The starting design is a 67-residue minibinder that lays two helices across several strands and neighbouring loops of its target, a peptidase M48 domain-containing protein from Pseudomonadota.

Target sequence: MKYLILIILLTLNLNAKAESVPEIADPKLNDVALAIYVEGEIVILYNPNFCNMLGPLVCKFFLAHEYGHINLGHVLTGTYSAQTDLEADCWAVKNAPLLHVQAAHQHFLKDGFMGNWPHGTGVKRAERMSYCSAF

Starting binder sequence: DEFIRKKGGEVTPDERMLVRLLRRARKAYRKEKASRSPDSAKIARYERYLSQLRGILRARGFEIDEE

Predicted structure:
């Protein structure tokens, strides 16, 4: 009993700190994912149709990009730019599982000079991932 | 005060969170619009969030009455 309670408390603490932000489906979202912050509350919206088209590994990378904005504080300041997008991509490269990063990199390379919405072309996005040194 | 009610079914924890966010965003939006020096970037951000949150909730069967 004593050790079971300790194990439960330890796992609860780890899970509570494991970036558990509600991820809520929005089929009308004009992006794959979007972090929203209002007065101490954060959610991530995602378009399930776009995620289905991308596949689960690439979709998870797009979610990790939003966690990058959250963890780097971009959502608190409302600061969104080419620089903060680069920082969020690099956060995702550094923190997401390798298979997700590899799948996303391959996806962006295949897009070539297409896919301008809203993060630039696939080639540019793949190039930003190469800047992260940890890639 | 905005009237927010789900037509049928139980309100899920995610939907409870969305309702809470909508109410907070509306309050923050009204406060910023009424301030002595309104920040147009904040206003635009809250307008976008309100539109997004209302759209999700309406698609999930909520009625959202405007004041």
């Amino acid at each position: 009993m004593k050790y079971l309670i300790l194990i439960i408390l330890l796992t609860l603490n780890l899970n509570a700190k494991a970036e558990s932000v509600p991820e809520i489906a929005d089929p009308k979202l004009n992006d794959v994912a979007l972090a929203i912050y209002v007065e101490g509350e954060i959610v991530i919206l995602y378009n399930p149709n776009f995620c289905n088209m991308l596949g689960p590994l690439v979709c998870k990378f797009f979610l990790a990009h939003e966690y990058g904005h959250i963890n780097l504080g971009h959502v608190l300041t409302g600061t969104y730019s080419a620089q903060t997008d680069l920082e969020a991509d690099c956060w995702a490269v550094k923190n997401a599982p390798l298979l997700h990063v590899q799948a996303a990199h391959q996806h962006f390379l295949k897009d070539g000079f297409m896919g301008n919405w809203p993060h630039g072309t696939g080639v540019k996005r793949a190039e930003r991932m190469s800047y992260c040194s940890a890639f | 005060d905005e009237f927010i009610r789900k037509k049928g079914g139980e309100v899920t924890p995610d939907e409870r969170m969305l309702v809470r966010l909508l109410r907070r965003a509306r309050k923050a939006y009204r406060k910023e619009k009424a301030s002595r020096s309104p920040d147009s970037a904040k206003i635009a951000r809250y307008e976008r969030y309100l539109s997004q949150l209302r759209g999700i909730l309406r698609a999930r069967g909520f009625e959202i009455d405007e004041e």

The binder's first helix covers the target's hydrophobic Ile24, Val38 and Val43 and pairs two arginines with its Glu41. The second helix reaches the target's Asp26, Ile36, Val38, Leu45 and Gly78. All structures and binding outcomes here are computed estimates, and none has been measured. Each step makes one mutation in the best design so far.

## Step 1: Ala28→Asp

Predicted binding strength for the Ala28→Asp variant is far lower than for the starting design. The binder's alanine rests against target Glu39, whereas the variant has no reliable placement. Two neighbouring negative charges probably repel each other, and the larger side chain may also crowd the site.

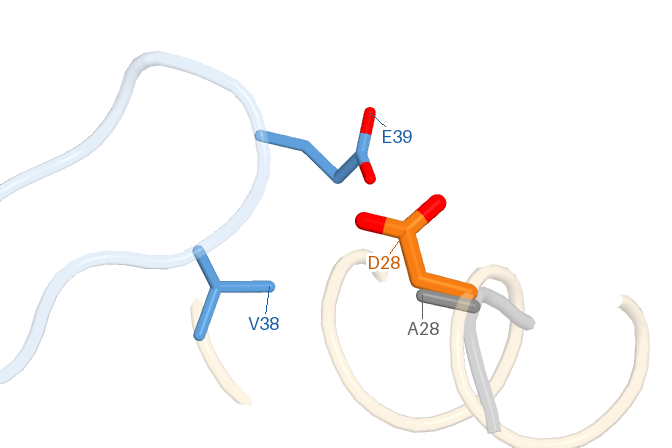
Ala28→Asp overlaid on the earlier pose, with the old side chain gray, the new one orange, and target Val38 and Glu39 blue. Throughout, dashed lines are the polar contacts of just the one model drawn; a bond that most other predictions lack is treated as absent in the text.

## Step 2: Arg24→Tyr

In the model, Arg24→Tyr appears to compromise binding severely. The binder's arginine forms a salt bridge with target Glu41 and a hydrogen bond to the backbone of target Glu39. Uncharged tyrosine cannot make that salt bridge, which may be why no convincing complex emerges.

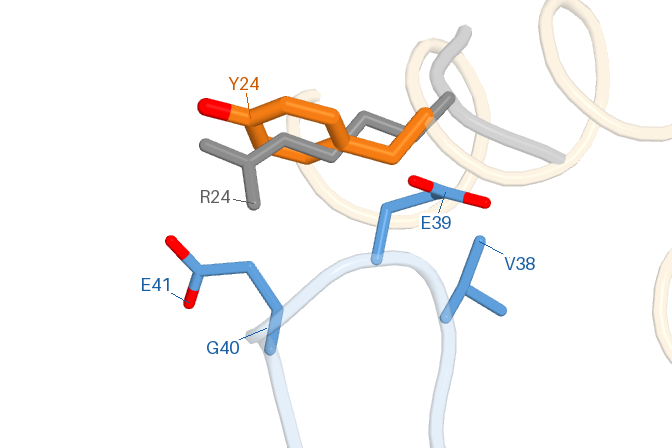
Arg24→Tyr overlaid on the earlier pose, beside target Glu39 and Glu41.

## Step 3: Leu18→Ile

According to the prediction, the Leu18→Ile variant binds far worse than the starting design. Binder Leu18 leans on target Ile24, and with isoleucine the binding arrangement becomes uncertain. The two side chains are equal in size, so the likely issue is shape: isoleucine branches closer to the backbone.

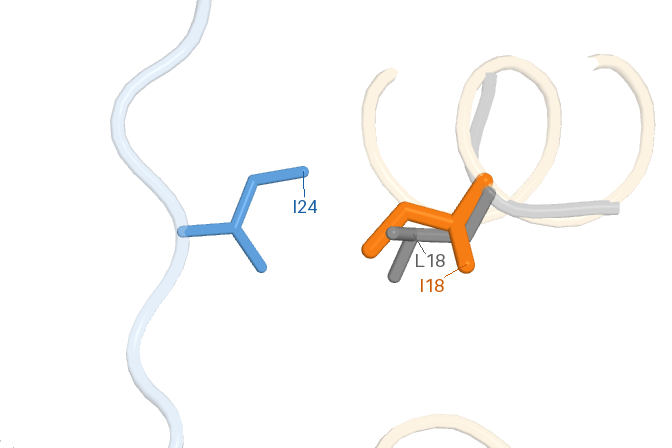
Leu18→Ile overlaid on the earlier pose, beside target Ile24.

## Step 4: Met17→Leu

It seems that Met17→Leu, placed in the starting design, is favorable to predicted binding. Methionine, on the binder's first helix, touches target Glu41 and Val43. Leucine keeps Val43 and exchanges Glu41 for the target's Pro22, plausibly a better partner for a nonpolar side chain. The mutation is carried forward.

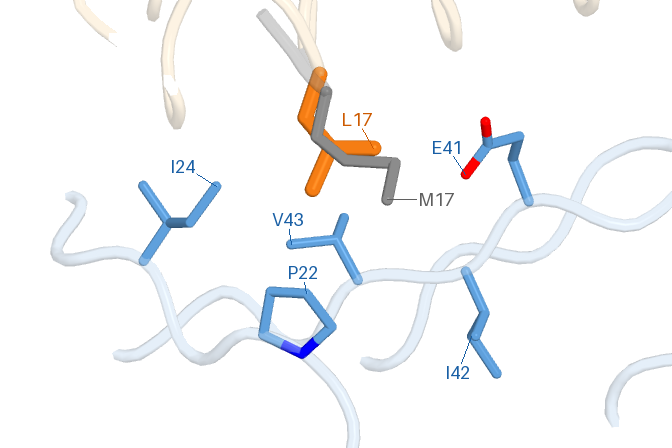
Met17→Leu among target Pro22, Glu41 and Val43.

## Step 5: Asp14→Leu

Computed binding strength for the Asp14→Leu variant is much lower than for the best design so far. Binder Asp14 lies against target Ile24, seemingly a good neighbour for leucine, yet the variant cannot be placed with confidence. That contact does not explain the loss.

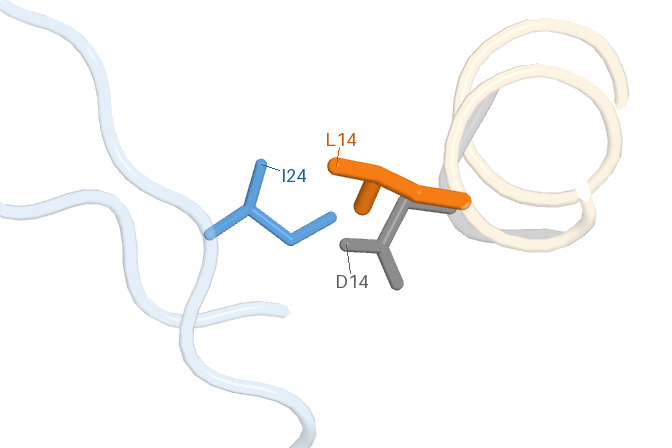
Asp14→Leu overlaid on the earlier pose, beside target Ile24.

## Step 6: Arg24→Glu

Per the calculation, Arg24→Glu appears to weaken binding sharply. The binder's arginine now touches target Val38 as well as bonding to Glu39 and Glu41. Glutamate yields no dependable complex, presumably because it turns attraction to this acidic patch into repulsion.

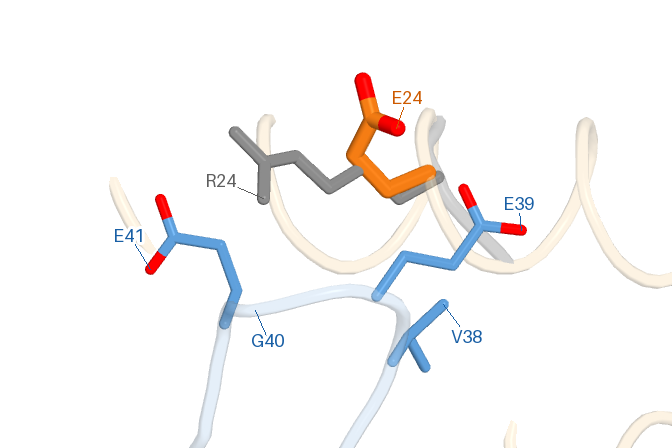
Arg24→Glu overlaid on the earlier pose, beside target Val38, Glu39 and Glu41.

## Step 7: Tyr49→Glu

The Tyr49→Glu variant is predicted to bind far worse than the best design so far. The tyrosine, on the binder's second helix, covers target Ile36 and Val38, while glutamate keeps only Val38. Elsewhere, binder Leu21 leaves target Val43, and binder Arg24 shifts its packing from target Val38 and Glu41 to Glu39. A charge seems a poor substitute for a ring on this hydrophobic surface.

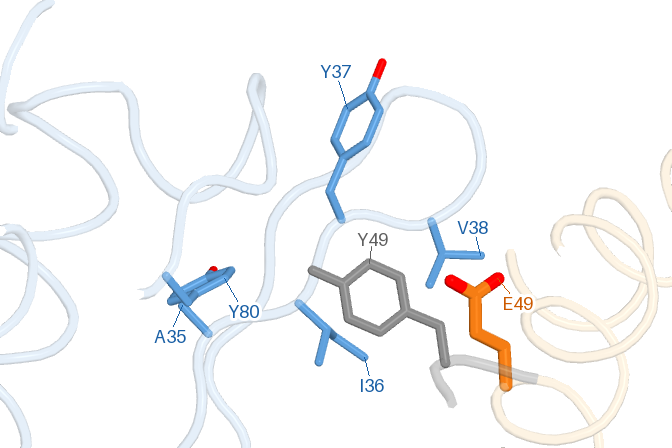
Tyr49→Glu beside target Ile36 and Val38.

## Step 8: Arg60→Ser

Placed in the best design so far, Arg60→Ser seems highly unfavorable to modelled binding. Binder Arg60 only grazes target Ile24 and Ala25, yet serine leaves the complex poorly defined. Such light contact hardly explains the result, though arginine's reach or charge may matter.

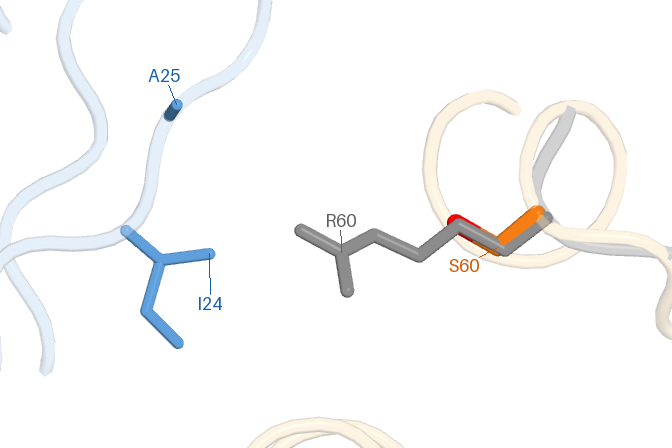
Arg60→Ser overlaid on the earlier pose, beside target Ile24 and Ala25.

## Step 9: Arg24→Phe

Expected binding strength for the Arg24→Phe variant is far below that of the best design so far. Phenylalanine could in principle replace arginine's contact with target Val38, but not its hydrogen bond to the Glu39 backbone or its salt bridge with Glu41. No trustworthy placement results, suggesting that bulk cannot stand in for positive charge.

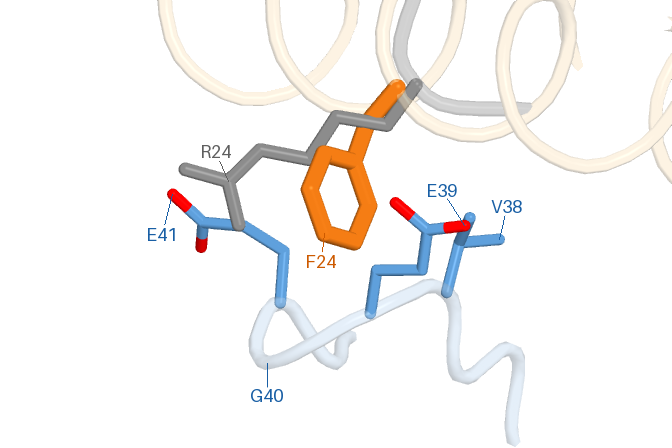
Arg24→Phe overlaid on the earlier pose, beside target Val38, Glu39 and Glu41.

## Step 10: Arg45→Glu

In the model, Arg45→Glu appears to compromise binding badly. Arg45, on the binder's second helix, sits against Gly78 in a target loop, and the variant finds no clear position. No salt bridge is at stake, but added negative charge may be unwelcome on a target face with several acidic residues.

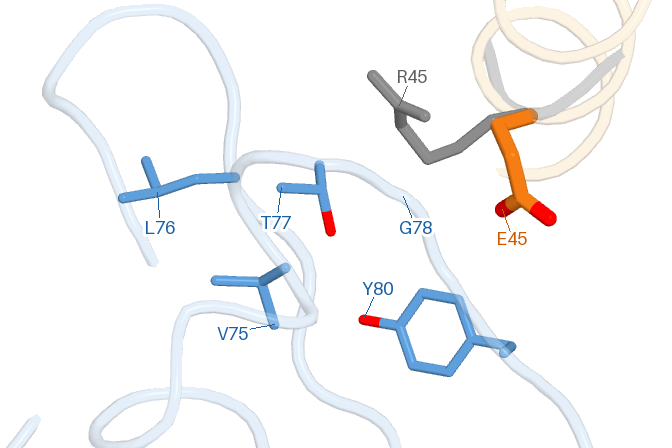
Arg45→Glu overlaid on the earlier pose, beside target Thr77 and Gly78.

## Step 11: Leu17→Glu

According to the prediction, the Leu17→Glu variant binds much worse than the best design so far. Leucine's contacts with target Pro22 and Val43 give way to an uncertain complex. Burying a carboxylate against these nonpolar residues, near target Glu41, is probably costly.

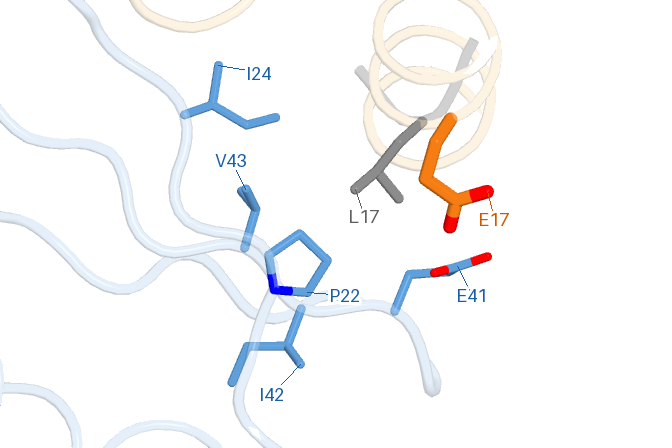
Leu17→Glu overlaid on the earlier pose, among target Pro22, Glu41 and Val43.

## Step 12: Leu17→Ile

It seems that Leu17→Ile, placed in the best design so far, improves predicted binding. Isoleucine keeps target Pro22 and trades Val43 for Ile24. Farther along, target Glu39 gains a hydrogen bond from binder Tyr46 and packing from binder Ala28 and Arg24, though that arginine stops packing against target Val38 and Glu41. The benefit may come from the local fit, this wider adjustment, or both. Isoleucine is carried forward.

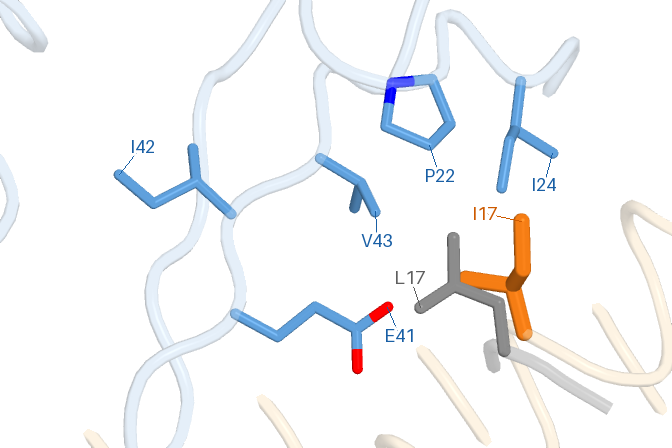
Leu17→Ile among target Pro22, Ile24 and Val43.

## Step 13: Gln52→Ile

Predicted binding strength for the Gln52→Ile variant is higher than for the best design so far. The glutamine, on the binder's second helix, hydrogen-bonds to target Asp26 and rests on Leu45, while isoleucine merely brushes those two and Leu34. The contacts do not account for the gain, although an exposed hydrogen bond is often worth little because water competes for it. This mutation is also kept.

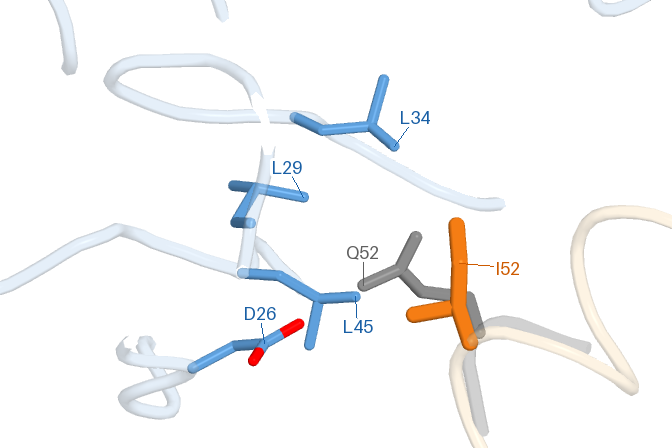
Gln52→Ile near target Asp26, Leu34 and Leu45.

## Step 14: Tyr49→Arg

Per the calculation, Tyr49→Arg appears to weaken binding greatly. Tyrosine presses against target Ile36, whereas arginine only skims target Tyr37 and Val38. Binder Arg45 also loses its hydrogen bond to the target's Thr77 backbone and its contact with Gly78. With both charges faring poorly at binder position 49, the ring's packing is probably what counts.

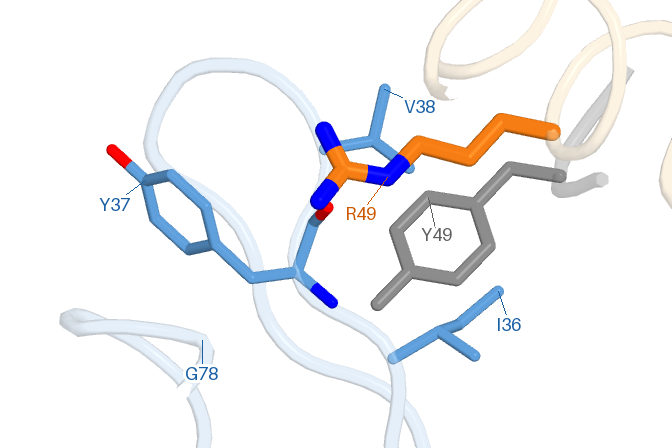
Tyr49→Arg near target Ile36, Tyr37, Val38 and Gly78.

## Step 15: Arg24→Lys

The Arg24→Lys variant is predicted to bind about as well as the best design so far. Lysine preserves the salt bridge with target Glu41 and the contact with Glu39, adding a hydrogen bond to the latter's backbone. Binder Arg20 also gains packing against target Glu41. Positive charge seems to be the shared requirement, and with no clear advantage for lysine, arginine stays.

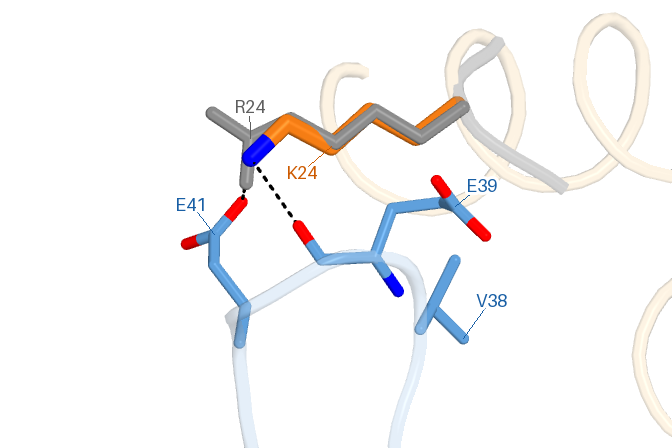
Arg24→Lys beside target Val38, Glu39 and Glu41.

## Step 16: Leu21→Phe

Placed in the best design so far, Leu21→Phe seems very unfavorable to computed binding. Binder Leu21 nestles among target Val38, Glu41 and Val43, and the variant has no credible binding arrangement. The larger, rigid ring probably does not fit this space.

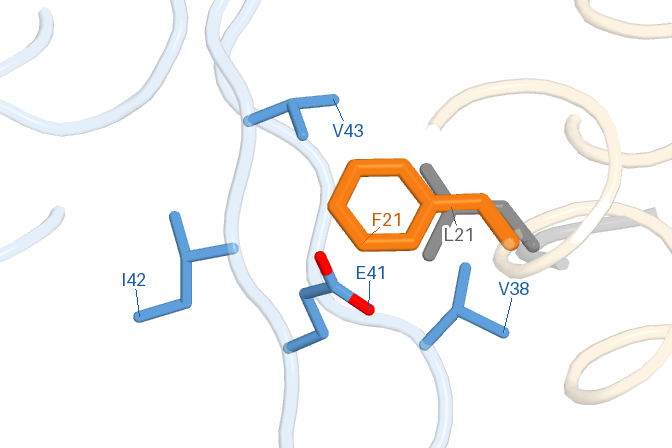
Leu21→Phe overlaid on the earlier pose, among target Val38, Glu41 and Val43.

## What the target asks of a binder

The best design overall carries Met17→Ile + Gln52→Ile, the first reached by way of leucine. It has a confidently modelled interface and is predicted to bind far better than the starting design.

Its sequence: DEFIRKKGGEVTPDERILVRLLRRARKAYRKEKASRSPDSAKIARYERYLSILRGILRARGFEIDEE

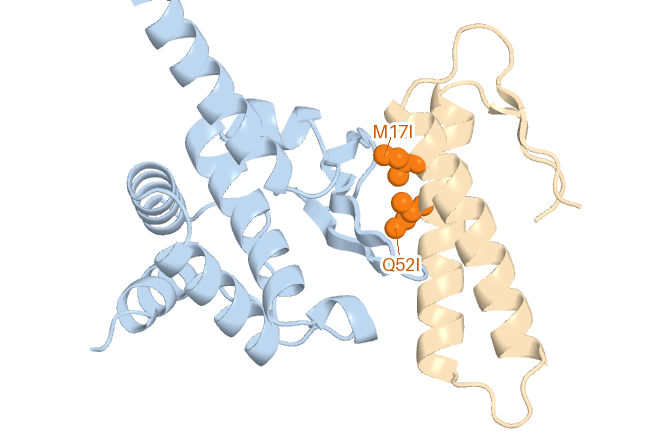
The whole complex, with the target pale blue, the binder pale orange, and binder Ile17 and Ile52 as orange spheres.

The predictions favor closely fitted hydrophobic side chains over the target's strands: binder Ile17 against target Pro22 and Ile24, binder Leu18 against target Ile24, binder Leu21 between target Val38 and Val43, and binder Tyr49 on target Ile36. Near the target's Asp26 and Leu45, where binder Ile56 rests, they prefer isoleucine to glutamine at binder position 52.

At the target's acidic Glu39 and Glu41, they favor arginine or lysine at binder position 24, accompanied by a salt bridge from binder Arg20, a hydrogen bond from Tyr46 and the small Ala28. They also favor keeping the binder's Asp14, Arg45 and Arg60. In the best design, those two arginines hydrogen-bond to the target backbone at Thr77 and Ala25, respectively.

On the binder, the predictions argue against acidic residues at 17, 24, 28 and 45, either charge at 49, and aromatic rings at 21 and 24. Shape appears to matter as well as chemistry, since the same change from leucine to isoleucine is favored at 17 and strongly disfavored next door at 18.